Q: The target is a conserved domain protein from Pseudomonas: MSRTGARDKARRQLTETLALLTQAVSLLSKSRVVLKRSRSTDAAECLAMIESFCSCPLPTHPNQHPDNLAVDRFATAMKTKLAEGRAKGRDSWDMPWVKDQQLAEHLVKHLPKGNSGNFEDIANFAMMLHQRGADPHELTVAYAAIRQGSDQ

The starting minibinder is: MAEYTAEQREEIIEKLRELIAIFDRIYRSGDPPLVPVLSDPERPDSLVYLGRKLSEILAALEA

Predicted structure:
């Protein structure tokens, strides 16, 4: 058995394991919403164990920093939020008639909302601006414009 | 090296096994606030569905 073949197998196994654990974390996160409806001791114990499990560092590839894994987990959440938006007809952000200024304004308007999924929304607008090659100064302009409107 | 330790893998598997056992215990208890929502095995947000999917993940991890 070649060293290259054994290394490739180990890399695939690690990738599969991380994907399975990411799915488990997602499923466990959904179950928290339901379990919070119960006051039973078992539900409270389950919620504590879910928090402990989701807070544990995922196993890392020797060449993969924990920051990269955190980014990957967040990217999954971002993709889910984008899919929800597509279901509502929000799928034109990459079209020529959408202005960078509009995306920047959406980002800034989300900053104070504080609702569930707000991190993902803000990150997705930043991703859209980045992918389009937008000038980061567009956020400066959008922030100033919203402050002016608020002062009115 | 492209791996994590066998000890880390086993610890994660044991924690997941314990979580699945508690899900099953909650389902069997018939907790009144949860029963109408949690008993449909085809609803993606039901505890039965989630427990089944976690068991599938555990089986894949143990393979």

A: All structures and binding outcomes here are computed predictions, not measurements.

Q: The first mutant has lysine in place of the binder's Ile26, which rests against target Leu35, Asp42, Ala43 and Cys46. Does that compromise recognition?

A: Yes, predicted recognition suffers badly, and no reliable pose emerges. Even with Asp42 nearby, this largely nonpolar patch probably cannot accommodate a buried charge.

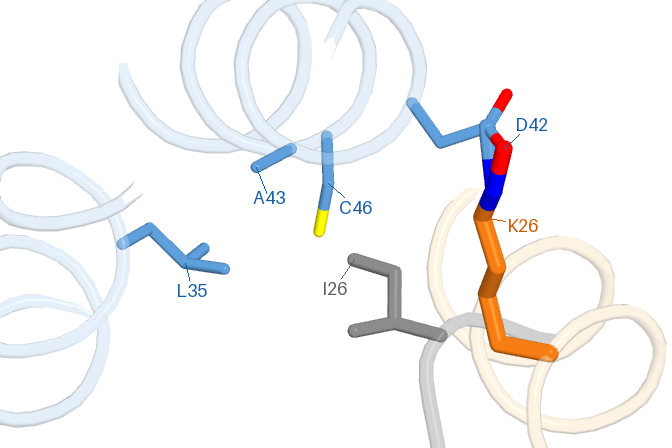
Lysine (orange) in place of Ile26 (gray), with target Leu35, Asp42, Ala43 and Cys46 in blue. In every panel, a dashed line is a polar contact in that particular model; the discussion ignores those that don't recur across predictions.

Q: Leu16, in the binder's first helix, only grazes target Phe53. Does serine in its place strengthen or weaken the complex?

A: It is predicted to weaken it, leaving the pose uncertain. So slight a contact hardly explains that; leucine may help support the binder's own fold.

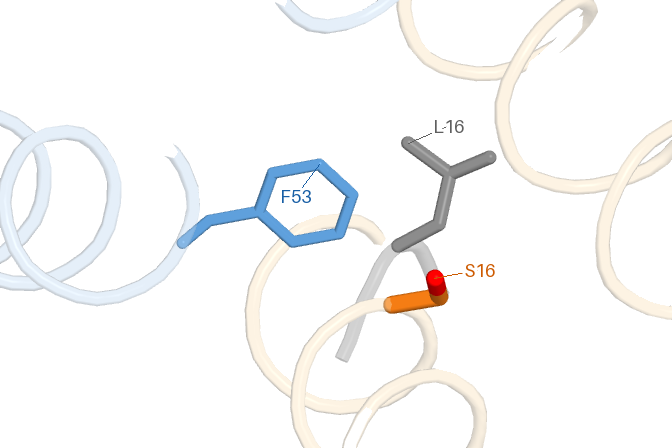
Serine in place of Leu16, near target Phe53.

Q: Next come phenylalanine in place of Lys15, which lies against target Phe53, and tyrosine in place of Asp45, a loop residue brushing target Val34. Could they boost affinity?

A: No, predicted binding drops, with no dependable pose. Trading two charges for aromatic rings may disturb the binder's surface, but neither mutation can be blamed alone.

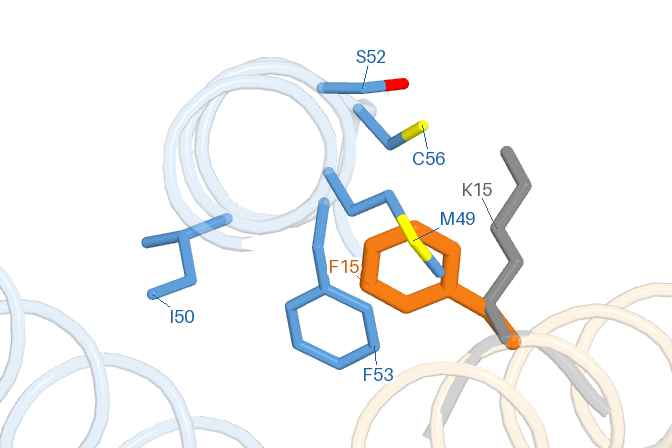
Phenylalanine in place of Lys15, overlaid on the earlier pose near target Met49, Ser52, Phe53 and Cys56.

Q: Back to the binder residue facing target Leu35, Asp42, Ala43 and Cys46: does serine in place of Ile26 improve binding?

A: No, it is predicted to bind far worse, with no trustworthy placement. Since both a small polar residue and a long charged one fare poorly, this site probably needs nonpolar bulk.

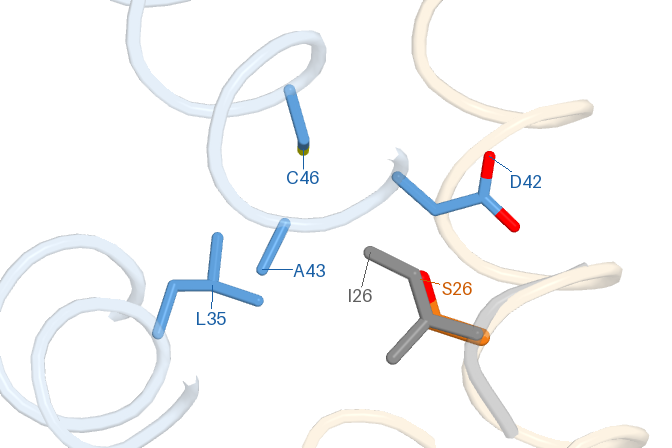
Serine in place of Ile26, overlaid on the earlier pose beside target Leu35, Asp42, Ala43 and Cys46.

Q: Leu50, in the binder's second helix, touches target Leu27 and Ser31. With histidine in its place, is binding stronger or weaker?

A: Stronger, by prediction, so this becomes the current lead. His50 keeps both contacts, reaches target Lys30 and hydrogen-bonds to Ser31. A ring that can both pack and hydrogen-bond seems to suit this partly polar spot. Elsewhere, binder Val37 gains target Val34, while binder Leu54 loses target Ala24.

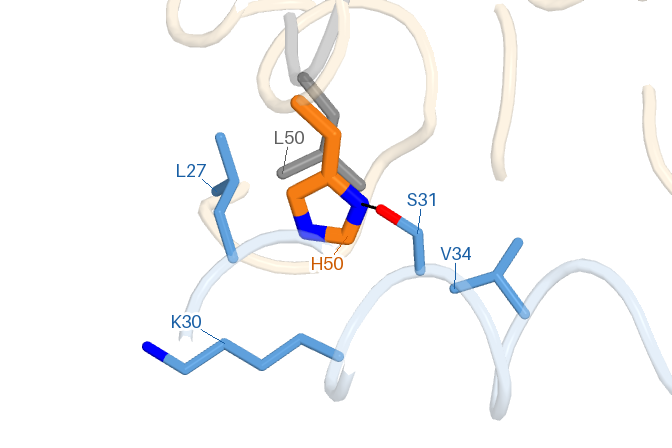
Histidine in place of Leu50, with target Leu27, Lys30, Ser31 and Val34.

Q: In the same helix, Leu47 sits against target Val34 and Leu35. Does proline in its place compromise recognition?

A: Yes, modelled recognition declines. Pro47 keeps Val34 but loses Leu35. Its shorter reach probably matters, and its missing backbone amide hydrogen may unsettle the helix.

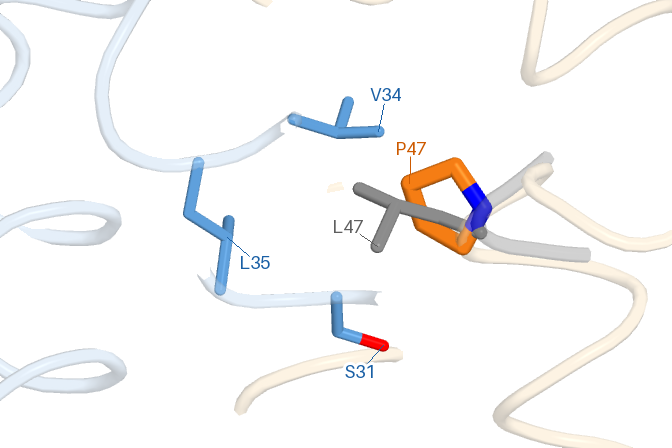
Proline in place of Leu47, with target Ser31, Val34 and Leu35.

Q: Binder Leu19 nestles among target Leu28, Met49, Ile50 and Phe53. Does valine in its place strengthen or weaken the complex?

A: It weakens the predicted complex. Val19 retains only Met49, apparently too short to fill this hydrophobic hollow. Contacts gained elsewhere, including binder Glu18 against Met49, do not compensate.

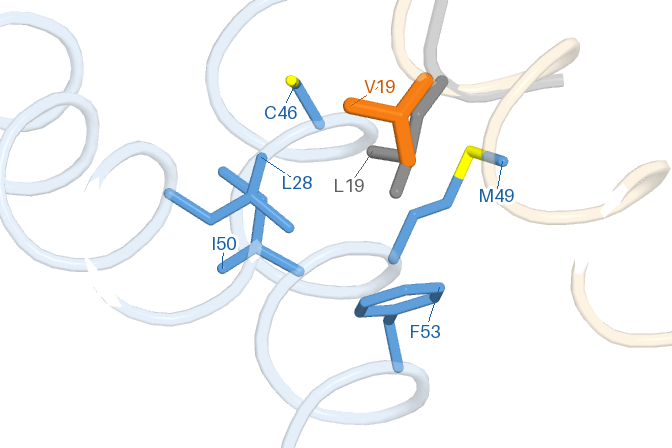
Valine in place of Leu19, with target Leu28, Met49, Ile50 and Phe53.

Q: Could leucine in place of Val37, a binder loop residue touching target Val34, boost affinity?

A: No, binding is expected to stay level, so the current lead stands. Leu37 keeps Val34 and adds target Arg37, but that extra contact seems to be worth little.

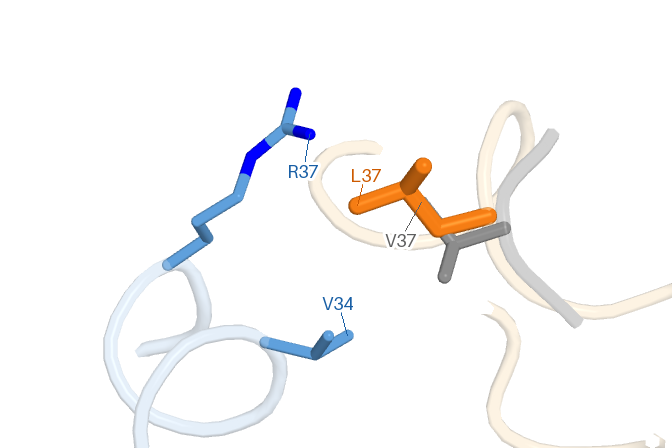
Leucine in place of Val37, with target Val34 and Arg37.

Q: In that loop, Leu34 meets target Val34 and Ser38. Does histidine in its place make the binder bind better?

A: No, computed binding stays about the same, and the mutation is not kept. His34 has no lasting target contact. Binder Ile12 and His50 lose target Pro59 and Leu27 respectively, while binder Leu54 regains target Ala24. The leucine's packing therefore looks dispensable.

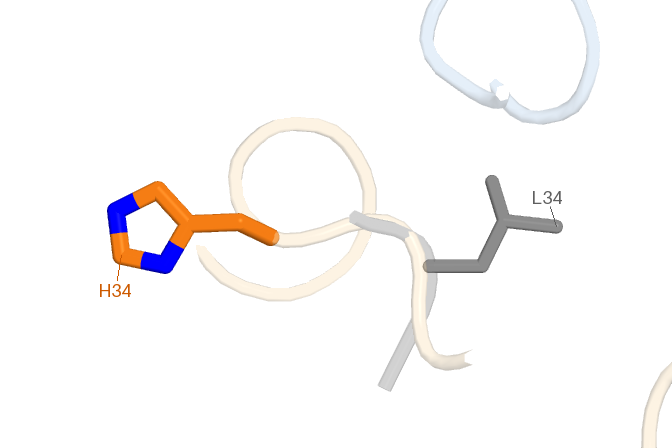
Histidine in place of Leu34, with the old binder overlaid on the new pose and no target residue close enough to draw.

Q: Now take asparagine in place of Arg9, which skims target Gln13 and Thr17, plus glutamate in place of Leu61, which leans on target Thr17 and Leu20. Stronger or weaker?

A: Far weaker in the prediction, with no convincing pose. A charge against nonpolar Leu20 is a plausible cause, though the two mutations' effects cannot be separated.

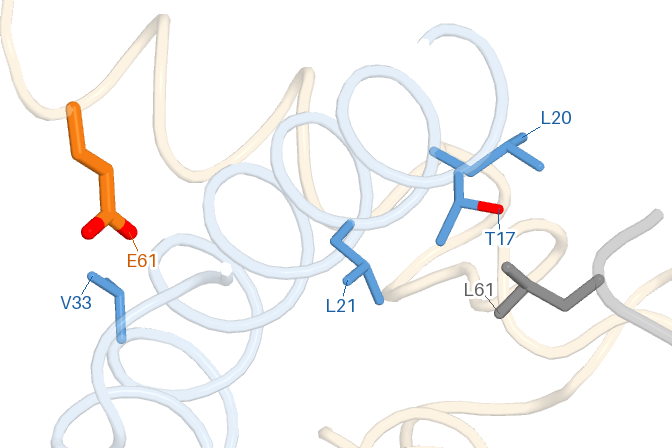
Glutamate in place of Leu61, overlaid on the earlier pose near target Thr17, Leu20 and Leu21.

Q: Does tyrosine in place of Glu18, a first-helix residue that scarcely reaches target Met49, compromise recognition?

A: No, predicted recognition is essentially unaffected, and the current lead stays. Tyr18 lies against Met49 and hydrogen-bonds to target Glu45, but binder Ile22 loses Met49, so gain and loss may cancel.

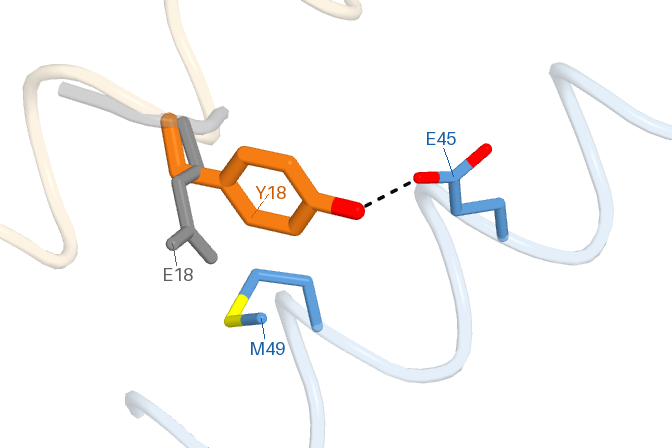
Tyrosine in place of Glu18, with target Glu45 and Met49.

Q: Binder Arg25 forms salt bridges with target Asp42 and Glu45. Does aspartate in its place strengthen or weaken the complex?

A: It weakens the modelled complex. Asp25 holds no steady target contact, and binder Ile22 loses Glu45 as other contacts shift. The likely cost is replacing two salt bridges with a negative charge facing an acidic patch.

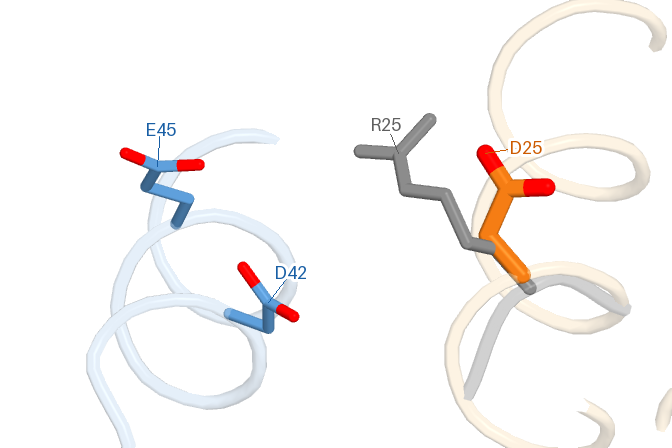
Aspartate in place of Arg25, with target Asp42 and Glu45.

Q: In the binder's loop, Pro33 makes a backbone hydrogen bond to target Arg37, and Val37 touches target Val34. Could aspartate in place of Pro33, with tyrosine in place of Val37, boost affinity?

A: Yes, predicted binding rises, and both mutations join the current lead. Asp33 rests on target Ser38, while Tyr37 contacts target Val34 and Arg37 and hydrogen-bonds to the latter. That bond, or an acid near the arginine, may help, but neither mutation is tested alone.

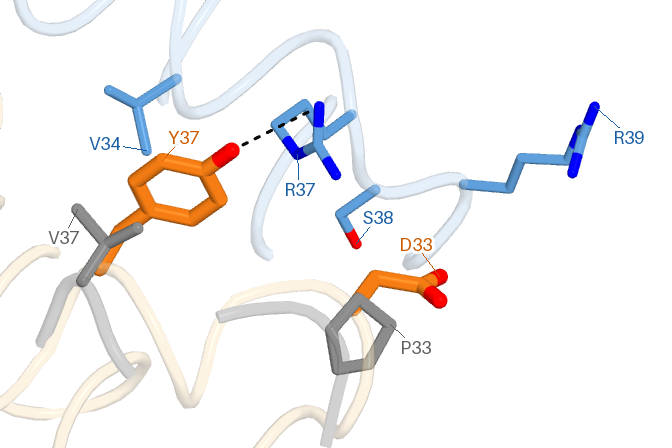
Tyrosine in place of Val37 and aspartate in place of Pro33, with target Val34, Arg37, Ser38 and Arg39.

Q: Ile12, in the binder's first helix, contacts target Leu21 and Phe53. Does histidine in its place improve binding?

A: Yes, computed binding goes up, making this the current lead. His12 keeps both contacts and adds target Cys56. Binder Glu11 and Lys15 also reach Cys56, and Lys15 hydrogen-bonds to target Ser52, although binder Phe23 loses target Ile50. The ring may seat this stretch of helix more snugly.

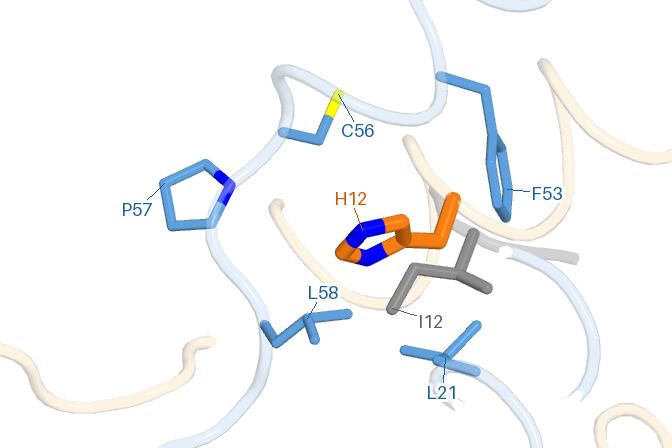
Histidine in place of Ile12, with target Leu21, Phe53 and Cys56.

Q: Binder His12 now touches target Leu21, Phe53 and Cys56, and binder His50 meets target Lys30 and Ser31. With tryptophan in place of His12 and glutamine in place of His50, is binding stronger or weaker?

A: Weaker, the prediction says. Trp12 adds target Leu58, and Gln50 keeps the Ser31 hydrogen bond while trading Lys30 for target Leu27. However, binder Glu11 and Lys15 lose Cys56, and the bond to target Ser52 disappears. The larger ring may push its neighbours away, though either mutation could be responsible.

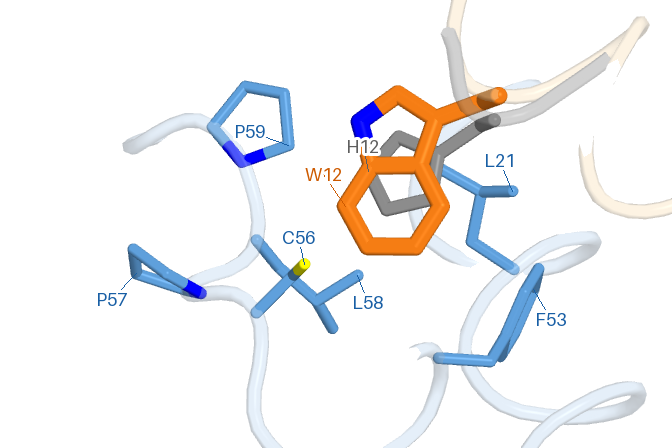
Tryptophan in place of His12, with target Leu21, Phe53, Cys56 and Leu58.

Q: Does proline in place of Leu61, which meets target Thr17 and Leu20 near the end of the binder's second helix, compromise recognition?

A: Yes, predicted recognition falls sharply. Pro61 makes no stable target contact, and binder Glu11, His12 and Lys15 all lose target Cys56. Removing a hydrophobic anchor and distorting the helix end may shift the binder.

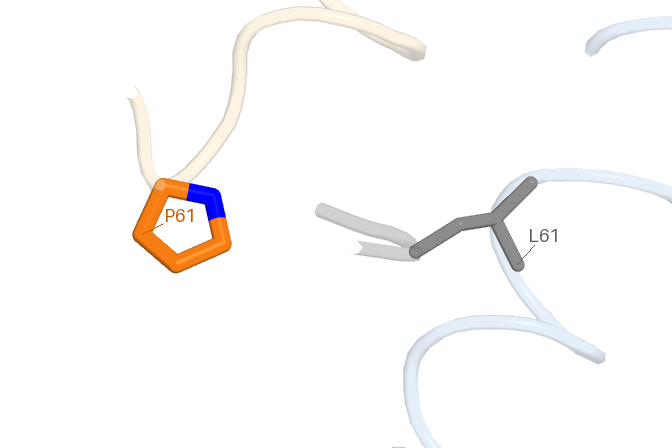
Proline in place of Leu61, with the old binder overlaid on the new pose and no target residue close enough to draw.

Q: Which design comes out best overall?

A: The one with histidine in place of both Ile12 and Leu50, aspartate in place of Pro33 and tyrosine in place of Val37. It is predicted to bind far better than the start, and its sequence is: MAEYTAEQREEHIEKLRELIAIFDRIYRSGDPDLVPYLSDPERPDSLVYHGRKLSEILAALEA

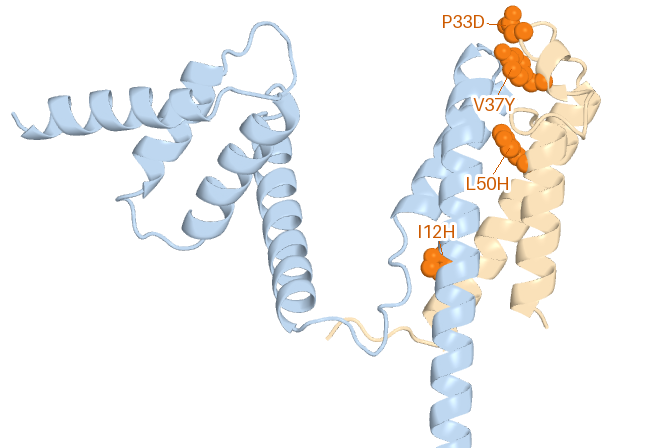
The whole final complex, with the target pale blue, the binder pale orange and side chains that differ from the start as orange spheres.

Q: What does this target want from a binder?

A: The predictions favor two helices laying substantial nonpolar side chains against the target's helices. The clearest cases are binder Leu19 in the hollow around target Leu28 and Phe53, binder Ile26 beside target Cys46, and binder Leu61 against target Thr17 and Leu20. The binder's Ile22, Phe23, Leu54 and Ile57 also line that face, though none is varied, and its Leu16 and Leu47 are worth keeping.

Around this core, they favor matched polar chemistry: a positive charge at binder position 25 for target Asp42 and Glu45, histidine at 50 for target Ser31, histidine at 12 near target Phe53 and Cys56, and the binder's Asp33 and Tyr37 together beside target Arg37 and Ser38. Binder positions 18 and 34 tolerate the replacements tried.

They disfavor lysine or serine at binder position 26, serine at 16, a shorter side chain at 19, an acid at 25 and proline at 47 or 61. An added contact alone does not ensure better predicted binding, especially when neighbouring residues lose theirs.